# Substitutions in a nanobody against a bacterial ABM domain-containing protein

The target was a bacterial ABM domain-containing protein: MSIGRVTVLEFQSPEDVDAAEAYYEKIRDQAFPTLELVLNIRTGPTSLMSIATYPSYDAAARNLPARQVFQKEVRARVTDTFYHEGDITYFFQNAVPVVEKERQP

The starting nanobody, numbered sequentially along its chain, was: QVQLQESGGGLVQAGGSLRLSCKASGIISRIDYMTWYRQAPGKERELVALIYKNGRTYTVDSVKGRFTISRDNVQNTVYLEMNNLKPEDTAVYYCNAFDWYYADDYWGQGTQVTVSS

In silico complex, binder last:
């Protein structure tokens, strides 16, 4: 996990966000074989921030043609796009949540 | 709108070198990276190399170490320096730019590279 690809999309409607995510899920494994992790964050009813991670710039670059096709397919649903890539310089994920047992009376 | 024009193709003997140029003009503010593709007869167009605005590059394994992509931001020109050319590098080479806002590809006309053995 070395590079993050950030895309911020504004959509015409909340239903368009749902449709774009459904389409992504349908094609994800075939179109983006180098993807490690993707997080989608709804920052508003029609606003989506998508963060995808890759093990290297080579891995990220190899799926750019497929990512461009995705953008073309959702274009009619989108009113604005912002795209960035950069190094992942900090990452932390907790391994296991702590589960406390309830005391019985 | 973005216009791309390739130049620098030609006929070269195996082991030789060529330098391709791609001059970009028009509204390029949303173009985050530029790409070289190639298409050999009877084959699909394939990615060769890519350069980002920040200077980072990617080159496919088959040409890594032989091809170098670079850019001149003053002249808005991307270069593909091809060394130790092989007959299998024979193709039409295309420059490409992608605009994320419009989801549009822009292609140059292509430049022929022919490597004779």
């Amino acid at each position: 996990m070395s590079i993050g690809r950030v895309t911020v999309l504004e959509f015409q409607s909340p239903e368009d966000v749902d449709a774009a995510e459904a389409y992504y899920e349908k094609i994800r494994d075939q179109a983006f074989p180098t993807l490690e992790l993707v997080l989608n964050i709804r920052t508003g009813p029609t606003s989506l921030m998508s963060i995808a991670t890759y093990p290297s710039y080579d891995a990220a670059a190899r799926n750019l043609p497929a990512r461009q096709v995705f953008q073309k397919e959702v274009r009619a649903r989108v009113t604005d796009t912002f795209y960035h890539e950069g190094d992942i310089t900090y990452f932390f994920q907790n391994a296991v949540p702590v589960v406390e047992k309830e005391r019985q009376p | 709108q973005v216009q791309l024009q390739e130049s620098g193709g030609g006929l070269v003997q195996a082991g030789g070198s060529l330098r391709l140029s791609c001059k970009a003009s028009g509204i390029i503010s949303r173009i985050d990276y530029m790409t070289w593709y190639r298409q050999a007869p009877g084959k699909e167009r394939e990615l060769v190399a890519l350069i980002y605005k920040n200077g980072r590059t990617y080159t496919v394994d088959s040409v890594k170490g032989r091809f170098t992509i670079s850019r001149d931001n003053v002249q808005n020109t991307v270069y593909l320096e091809m060394n130790n050319l092989k007959p299998e590098d024979t193709a039409v080479y295309y420059c490409n730019a992608f605009d994320w806002y419009y989801a549009d590809d822009y292609w140059g006309q292509g430049t022929q590279v022919t490597v004779s053995s």

All structures and outcomes here came from computation, and none was measured in an experiment.

1. F98→L, in the binder's CDR3, was strongly disfavored by the calculation relative to the starting design, the first baseline. The phenylalanine had rested against the target's helical residues Q68, Q71 and K72, whereas the leucine variant could not be placed reliably on the target. A broad, flat ring probably covered these long side chains in a way that leucine could not.

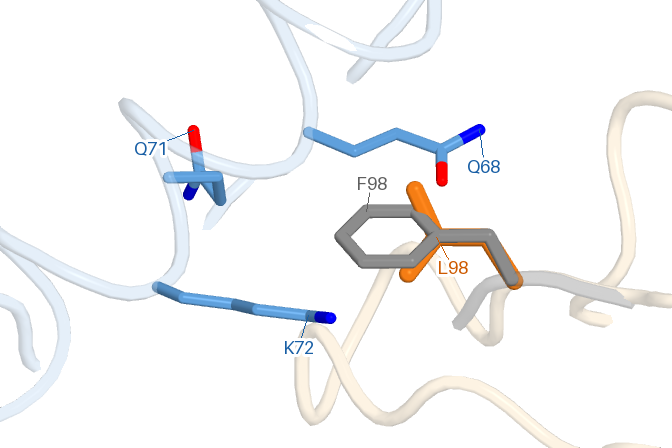
F98→L near target Q68, Q71 and K72, with the variant overlaid on the earlier pose, the old side chain gray, the new one orange and target residues blue. Here and below, any dashes link polar atoms that lie close in one sampled model; the discussion ignores those that don't recur across predictions.

2. L50→G, in CDR2, ranked worse than the baseline. The leucine had only grazed target L64, and glycine made no lasting contact. Neighboring interactions were rearranged, with binder Y33 leaving target Y83 and binder Y58 trading target R62 for L64. This suggested that a side chain at position 50 helped to hold the surrounding residues in place.

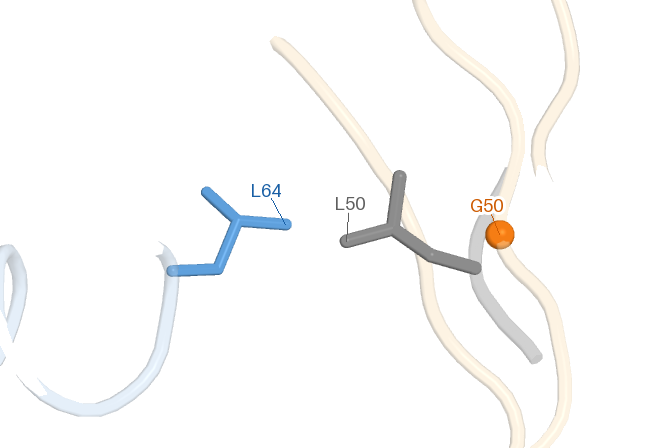
L50→G beside target L64.

3. W100→L, in CDR3, was predicted to bind more weakly. Tryptophan had reached from R67, Q68 and Q71 on a target helix to Y83 on a strand. Leucine retained only the Y83 contact, and binder A103 also lost touch with target K72. The smaller side chain seemed unable to span helix and strand.

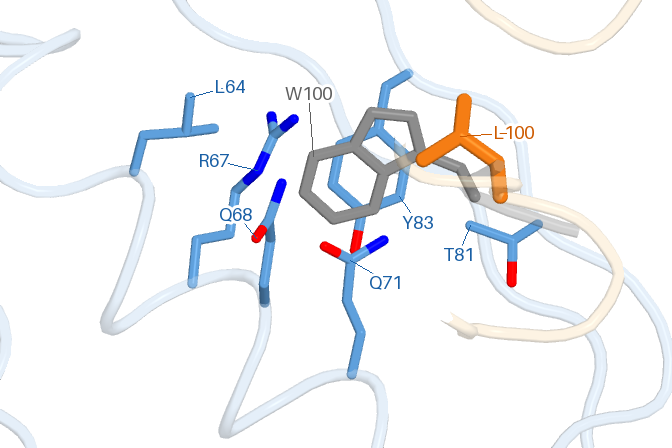
W100→L among target R67, Q68, Q71 and Y83.

4. For Y33→F + D105→K, in CDR1 and CDR3, the predicted effect was strongly negative. Binder Y33 had touched target L64 and Y83 and hydrogen-bonded to Q68, while binder D105 had formed a salt bridge with target K72. The variant gave no dependable model of the complex. Either removing the hydroxyl or placing a positive charge near a lysine could have been responsible.

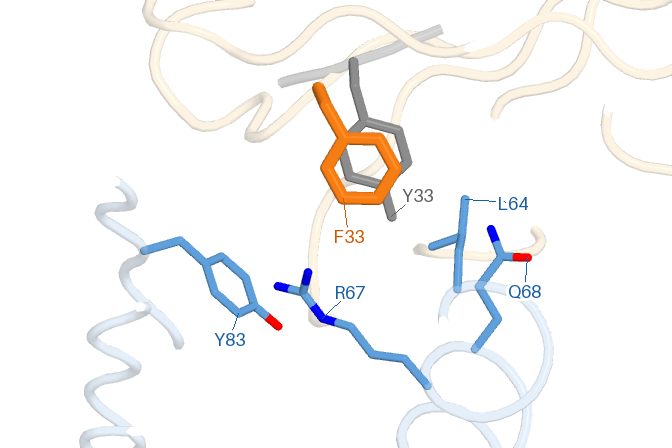
Y33→F with target L64, R67, Q68 and Y83.

5. Y101→Q, in CDR3, was favored by the calculation and became the baseline. Tyrosine had leaned on D80 in a target strand, whereas glutamine only brushed D80 and T81. Elsewhere, binder A103 gained a backbone hydrogen bond to target R75 and binder L47 met target P65, although binder R56 lost its hydrogen bond to target Y57. The slimmer, flexible side chain may have let the loop settle more comfortably.

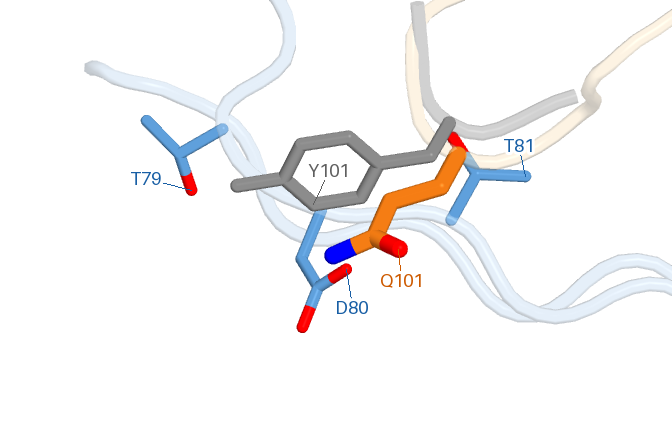
Y101→Q next to target T79, D80 and T81.

6. Y33→D, in CDR1, was predicted to stabilize the complex and was carried forward. Aspartate gave up the tyrosine's contacts with target L64, Q68 and Y83 for a hydrogen bond to Y83, whose hydroxyl is a natural partner for a carboxylate. Binder W100 now reached target L64 and Q68, so shortening residue 33 may have made room for the tryptophan.

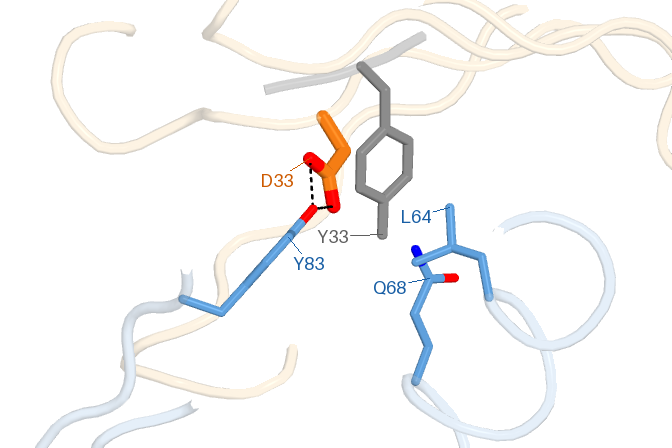
Y33→D with target L64, Q68 and Y83.

7. R56→V + A103→W, in CDR2 and CDR3, ranked far worse. Valine stayed against target Y57 but lacked the arginine's hydrogen bond to it. Tryptophan reached target L9, V74 and T81, yet the binder shifted, losing the contact between its F98 and target K72 and bringing its D33 near the like-charged target E85. Bulk at position 103 may have forced this movement, although the two substitutions were not separated.

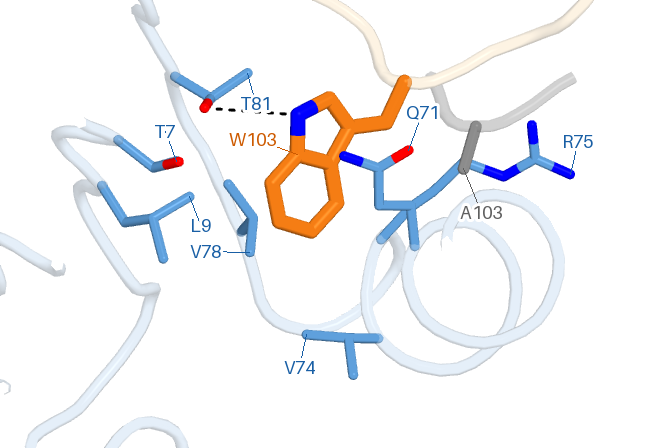
A103→W among target L9, Q71, V74, R75 and T81.

8. The calculation disfavored W100→F, in CDR3. Phenylalanine kept target Q71, T81 and Y83 and added F82, but it let go of the helical residues L64, R67 and Q68. Binder F98 and A103 also parted from target K72. As with leucine, the smaller residue lay mainly on the strand, suggesting that the reach of tryptophan mattered beyond its aromatic character.

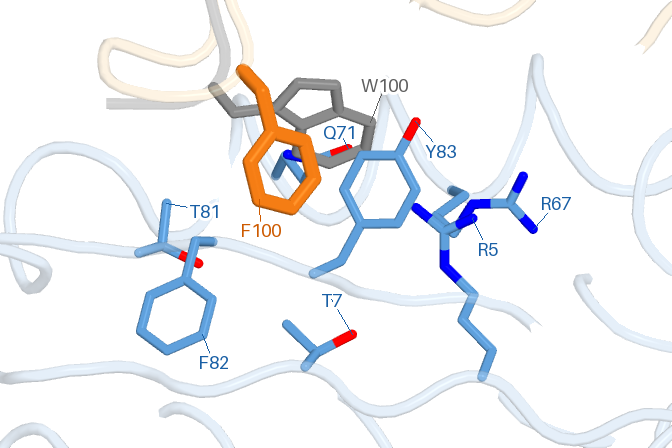
W100→F near target R67, Q71, T81, F82 and Y83.

9. With L50→I + D105→E, in CDR2 and CDR3, the nanobody was predicted to bind more tightly, and both substitutions entered the baseline. Isoleucine kept the contact with target L64 and added A61, its branched shape plausibly suiting that nonpolar patch. The longer glutamate preserved the salt bridge to target K72 and also lay against that residue. This trial alone could not apportion the gain.

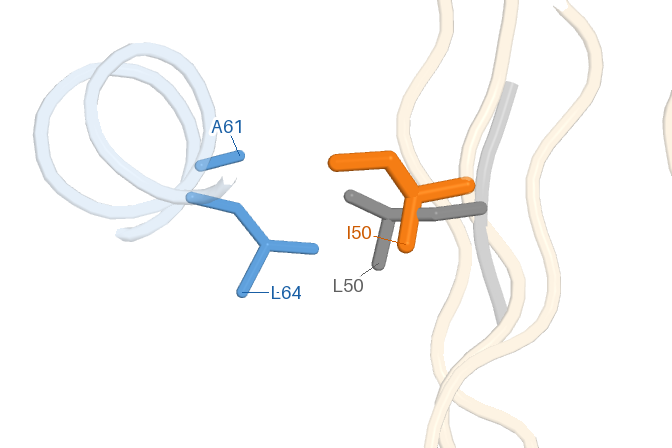
L50→I beside target A61 and L64.

10. W100→L + Q101→T, both in CDR3, had a negative predicted effect. Leucine sat against target T81, F82 and Y83, abandoning the tryptophan's contacts with R67, Q68 and Q71. Glutamine had rested on target D80, while threonine merely skimmed T79, D80 and T81. The loss of helix coverage echoed trial 3, though threonine may also have contributed.

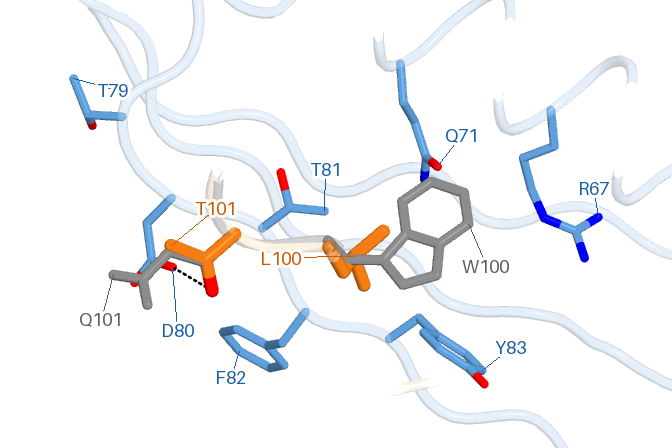
W100→L + Q101→T with target R67, Q71 and T79 through Y83.

11. E105→D, a reversion in CDR3, ranked about the same, and the baseline kept glutamate. Aspartate no longer lay against target K72 but still formed the salt bridge. The negative charge thus appeared to matter more than side-chain length, which pointed to L50→I as the likelier source of the gain in trial 9.

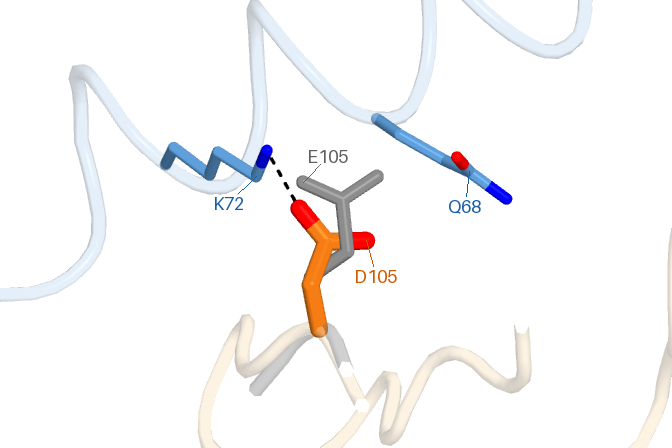
E105→D near target Q68 and K72.

12. D32→F + Y52→M, in CDR1 and CDR2, was predicted to destabilize the complex. Position 32 had no persistent contact before or after. Methionine settled on target L64, where tyrosine had made only glancing contact with A61, L64 and Y83. Binder D33 lost target L64 and binder I50 lost target A61, but CDR3 gained interactions, so the contacts did not clearly explain the result.

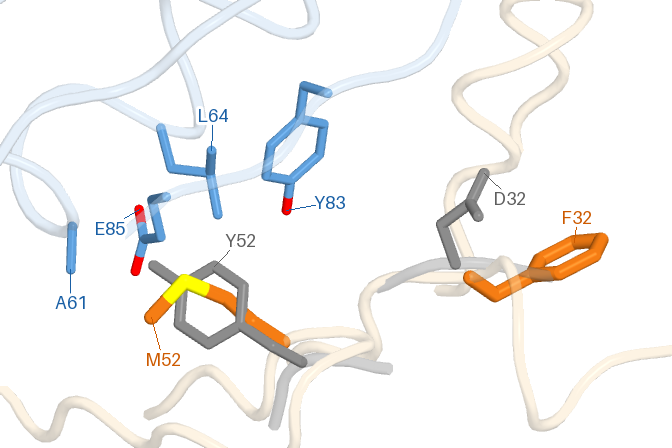
D32→F + Y52→M with target A61, L64, Y83 and E85.

13. Y52→M + K53→S, both in CDR2, left the ranking essentially unchanged and was not retained. Methionine made firmer contact with target A61 and L64 than tyrosine had, while neither residue at position 53 engaged the target steadily. Binder D33 switched its hydrogen bond from target Y83 to Q68, and binder I50 exchanged target A61 for P65. Gains and losses may have roughly cancelled.

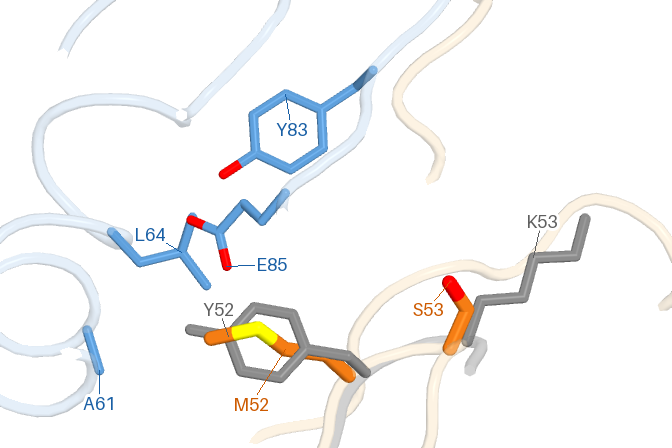
Y52→M + K53→S with target A61, L64, Y83 and E85.

14. Y58→T + D104→S, in CDR2 and CDR3, ranked worse. The tyrosine had covered target D58 and A61, whereas threonine offered just a hydrogen bond to D58. Serine removed the salt bridge between binder D104 and target R75, and binder A103 lost its backbone hydrogen bond to the same arginine. Both reduced coverage and the missing charge pair were plausible causes.

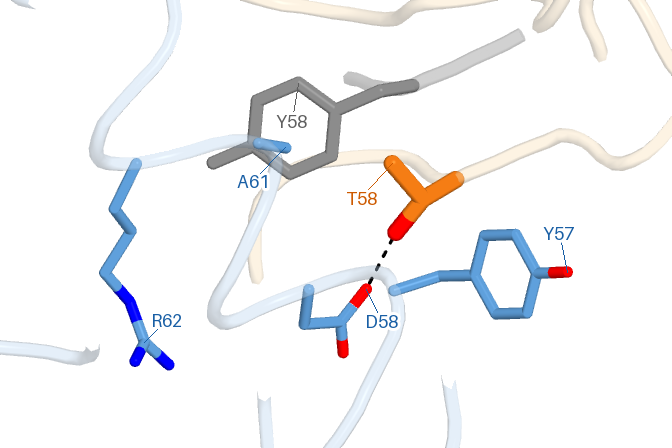
Y58→T near target Y57, D58, A61 and R62.

15. Y58→V, in CDR2, was disfavored by the calculation. Valine still touched target D58 and A61 and added Y57, while binder Y52 gained hydrogen bonds to the target backbone. As in trial 14, however, binder D33 lost target L64 and binder L47 lost target P65. A small branched residue at position 58 may have altered how the nanobody sat on the helical surface.

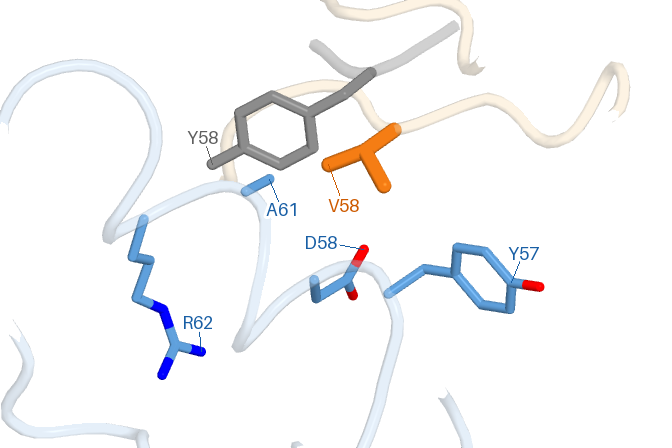
Y58→V among target Y57, D58, A61 and R62.

16. E105→K, in CDR3, was predicted to bind much more weakly. The salt bridge with target K72 disappeared, and the new lysine hydrogen-bonded to target Q68 instead. Binder F98 also lost its contact with K72. Replacing attraction with repulsion was the likely cause, and the same charge reversal could have contributed to the outcome of trial 4.

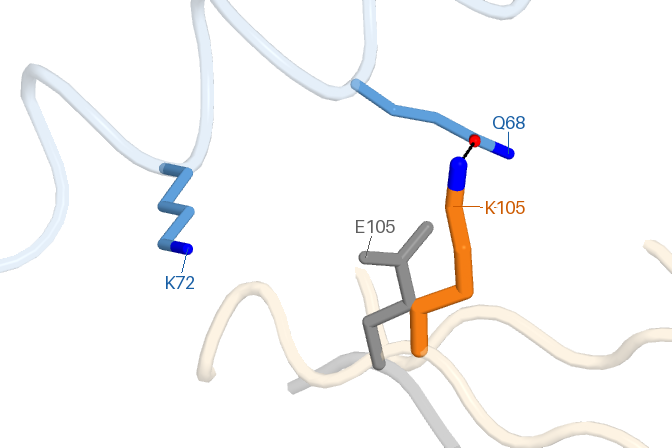
E105→K beside target Q68 and K72.

17. The predicted effect of A103→F, in CDR3, was strongly negative. Alanine had fitted against target Q71 and K72, with a backbone hydrogen bond to R75. Phenylalanine spread over target L9, Q71, V74, R75, V78 and T81 but lost that bond and the K72 contact. Together with trial 7, this suggested that a large ring here disturbed the fit despite adding hydrophobic contact.

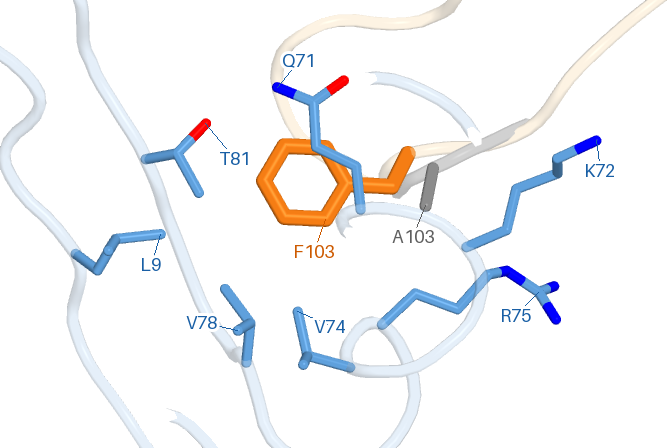
A103→F among target L9, Q71, K72, V74, R75, V78 and T81.

18. Y52→M + D99→G, in CDR2 and CDR3, ranked better and became the baseline. In place of the tyrosine's light contacts, methionine nestled against target Y57, L64 and E85. Position 99 had no stable contact in either form, but binder W100 gained target L64 and binder Q101 hydrogen-bonded to target D80. Since Y52→M had brought no gain with other partners, glycine may have helped by letting CDR3 adjust, though neither substitution was tested alone.

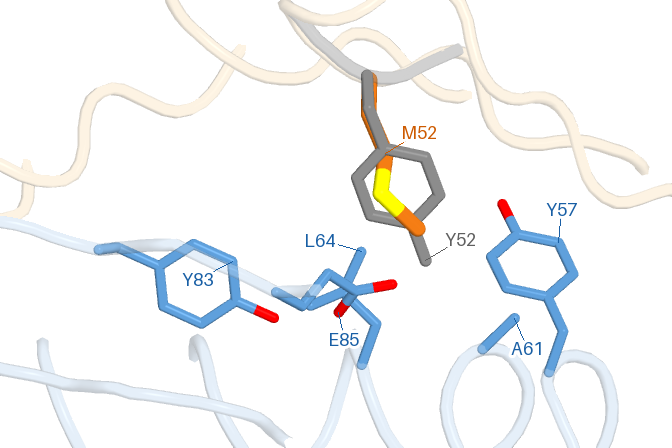
Y52→M with target Y57, A61, L64, Y83 and E85.

The best design overall carried Y33→D + L50→I + Y52→M + D99→G + Y101→Q + D105→E and ranked far better than the start, with a confidently modelled interface. Its sequence was: QVQLQESGGGLVQAGGSLRLSCKASGIISRIDDMTWYRQAPGKERELVAIIMKNGRTYTVDSVKGRFTISRDNVQNTVYLEMNNLKPEDTAVYYCNAFGWQYADEYWGQGTQVTVSS

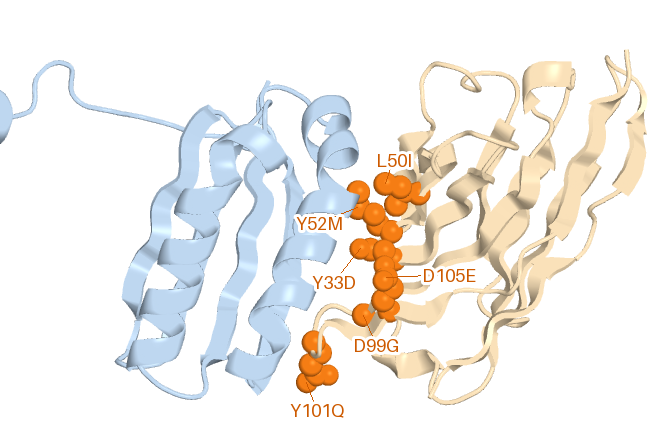
The final complex, with the target pale blue, the binder pale orange and side chains that differ from the start as orange spheres.

The predictions favored a binder whose CDR3 covered the target helix from R67 to R75 and reached the neighboring strand. This meant phenylalanine at binder position 98, tryptophan at 100 to span helix and strand, and a small alanine at 103. Glutamine at 101 supplied hydrogen bonds to target D80 and the T81 backbone, and either acidic residue at 105 paired with target K72.

Outside CDR3, the calculation preferred a short, polar aspartate at binder position 33, isoleucine at 50 against target L64, and tyrosine at 58 over target D58, A61 and R62. Methionine at 52 was favored only alongside glycine at 99. In the final model, binder R56 and K64 also formed salt bridges with target D87 and D58, respectively.

The predictions argued against a positive charge at binder position 105, a bulky ring at 103, glycine at 50, and smaller side chains at 58, 98 or 100, even where such substitutions created new contacts.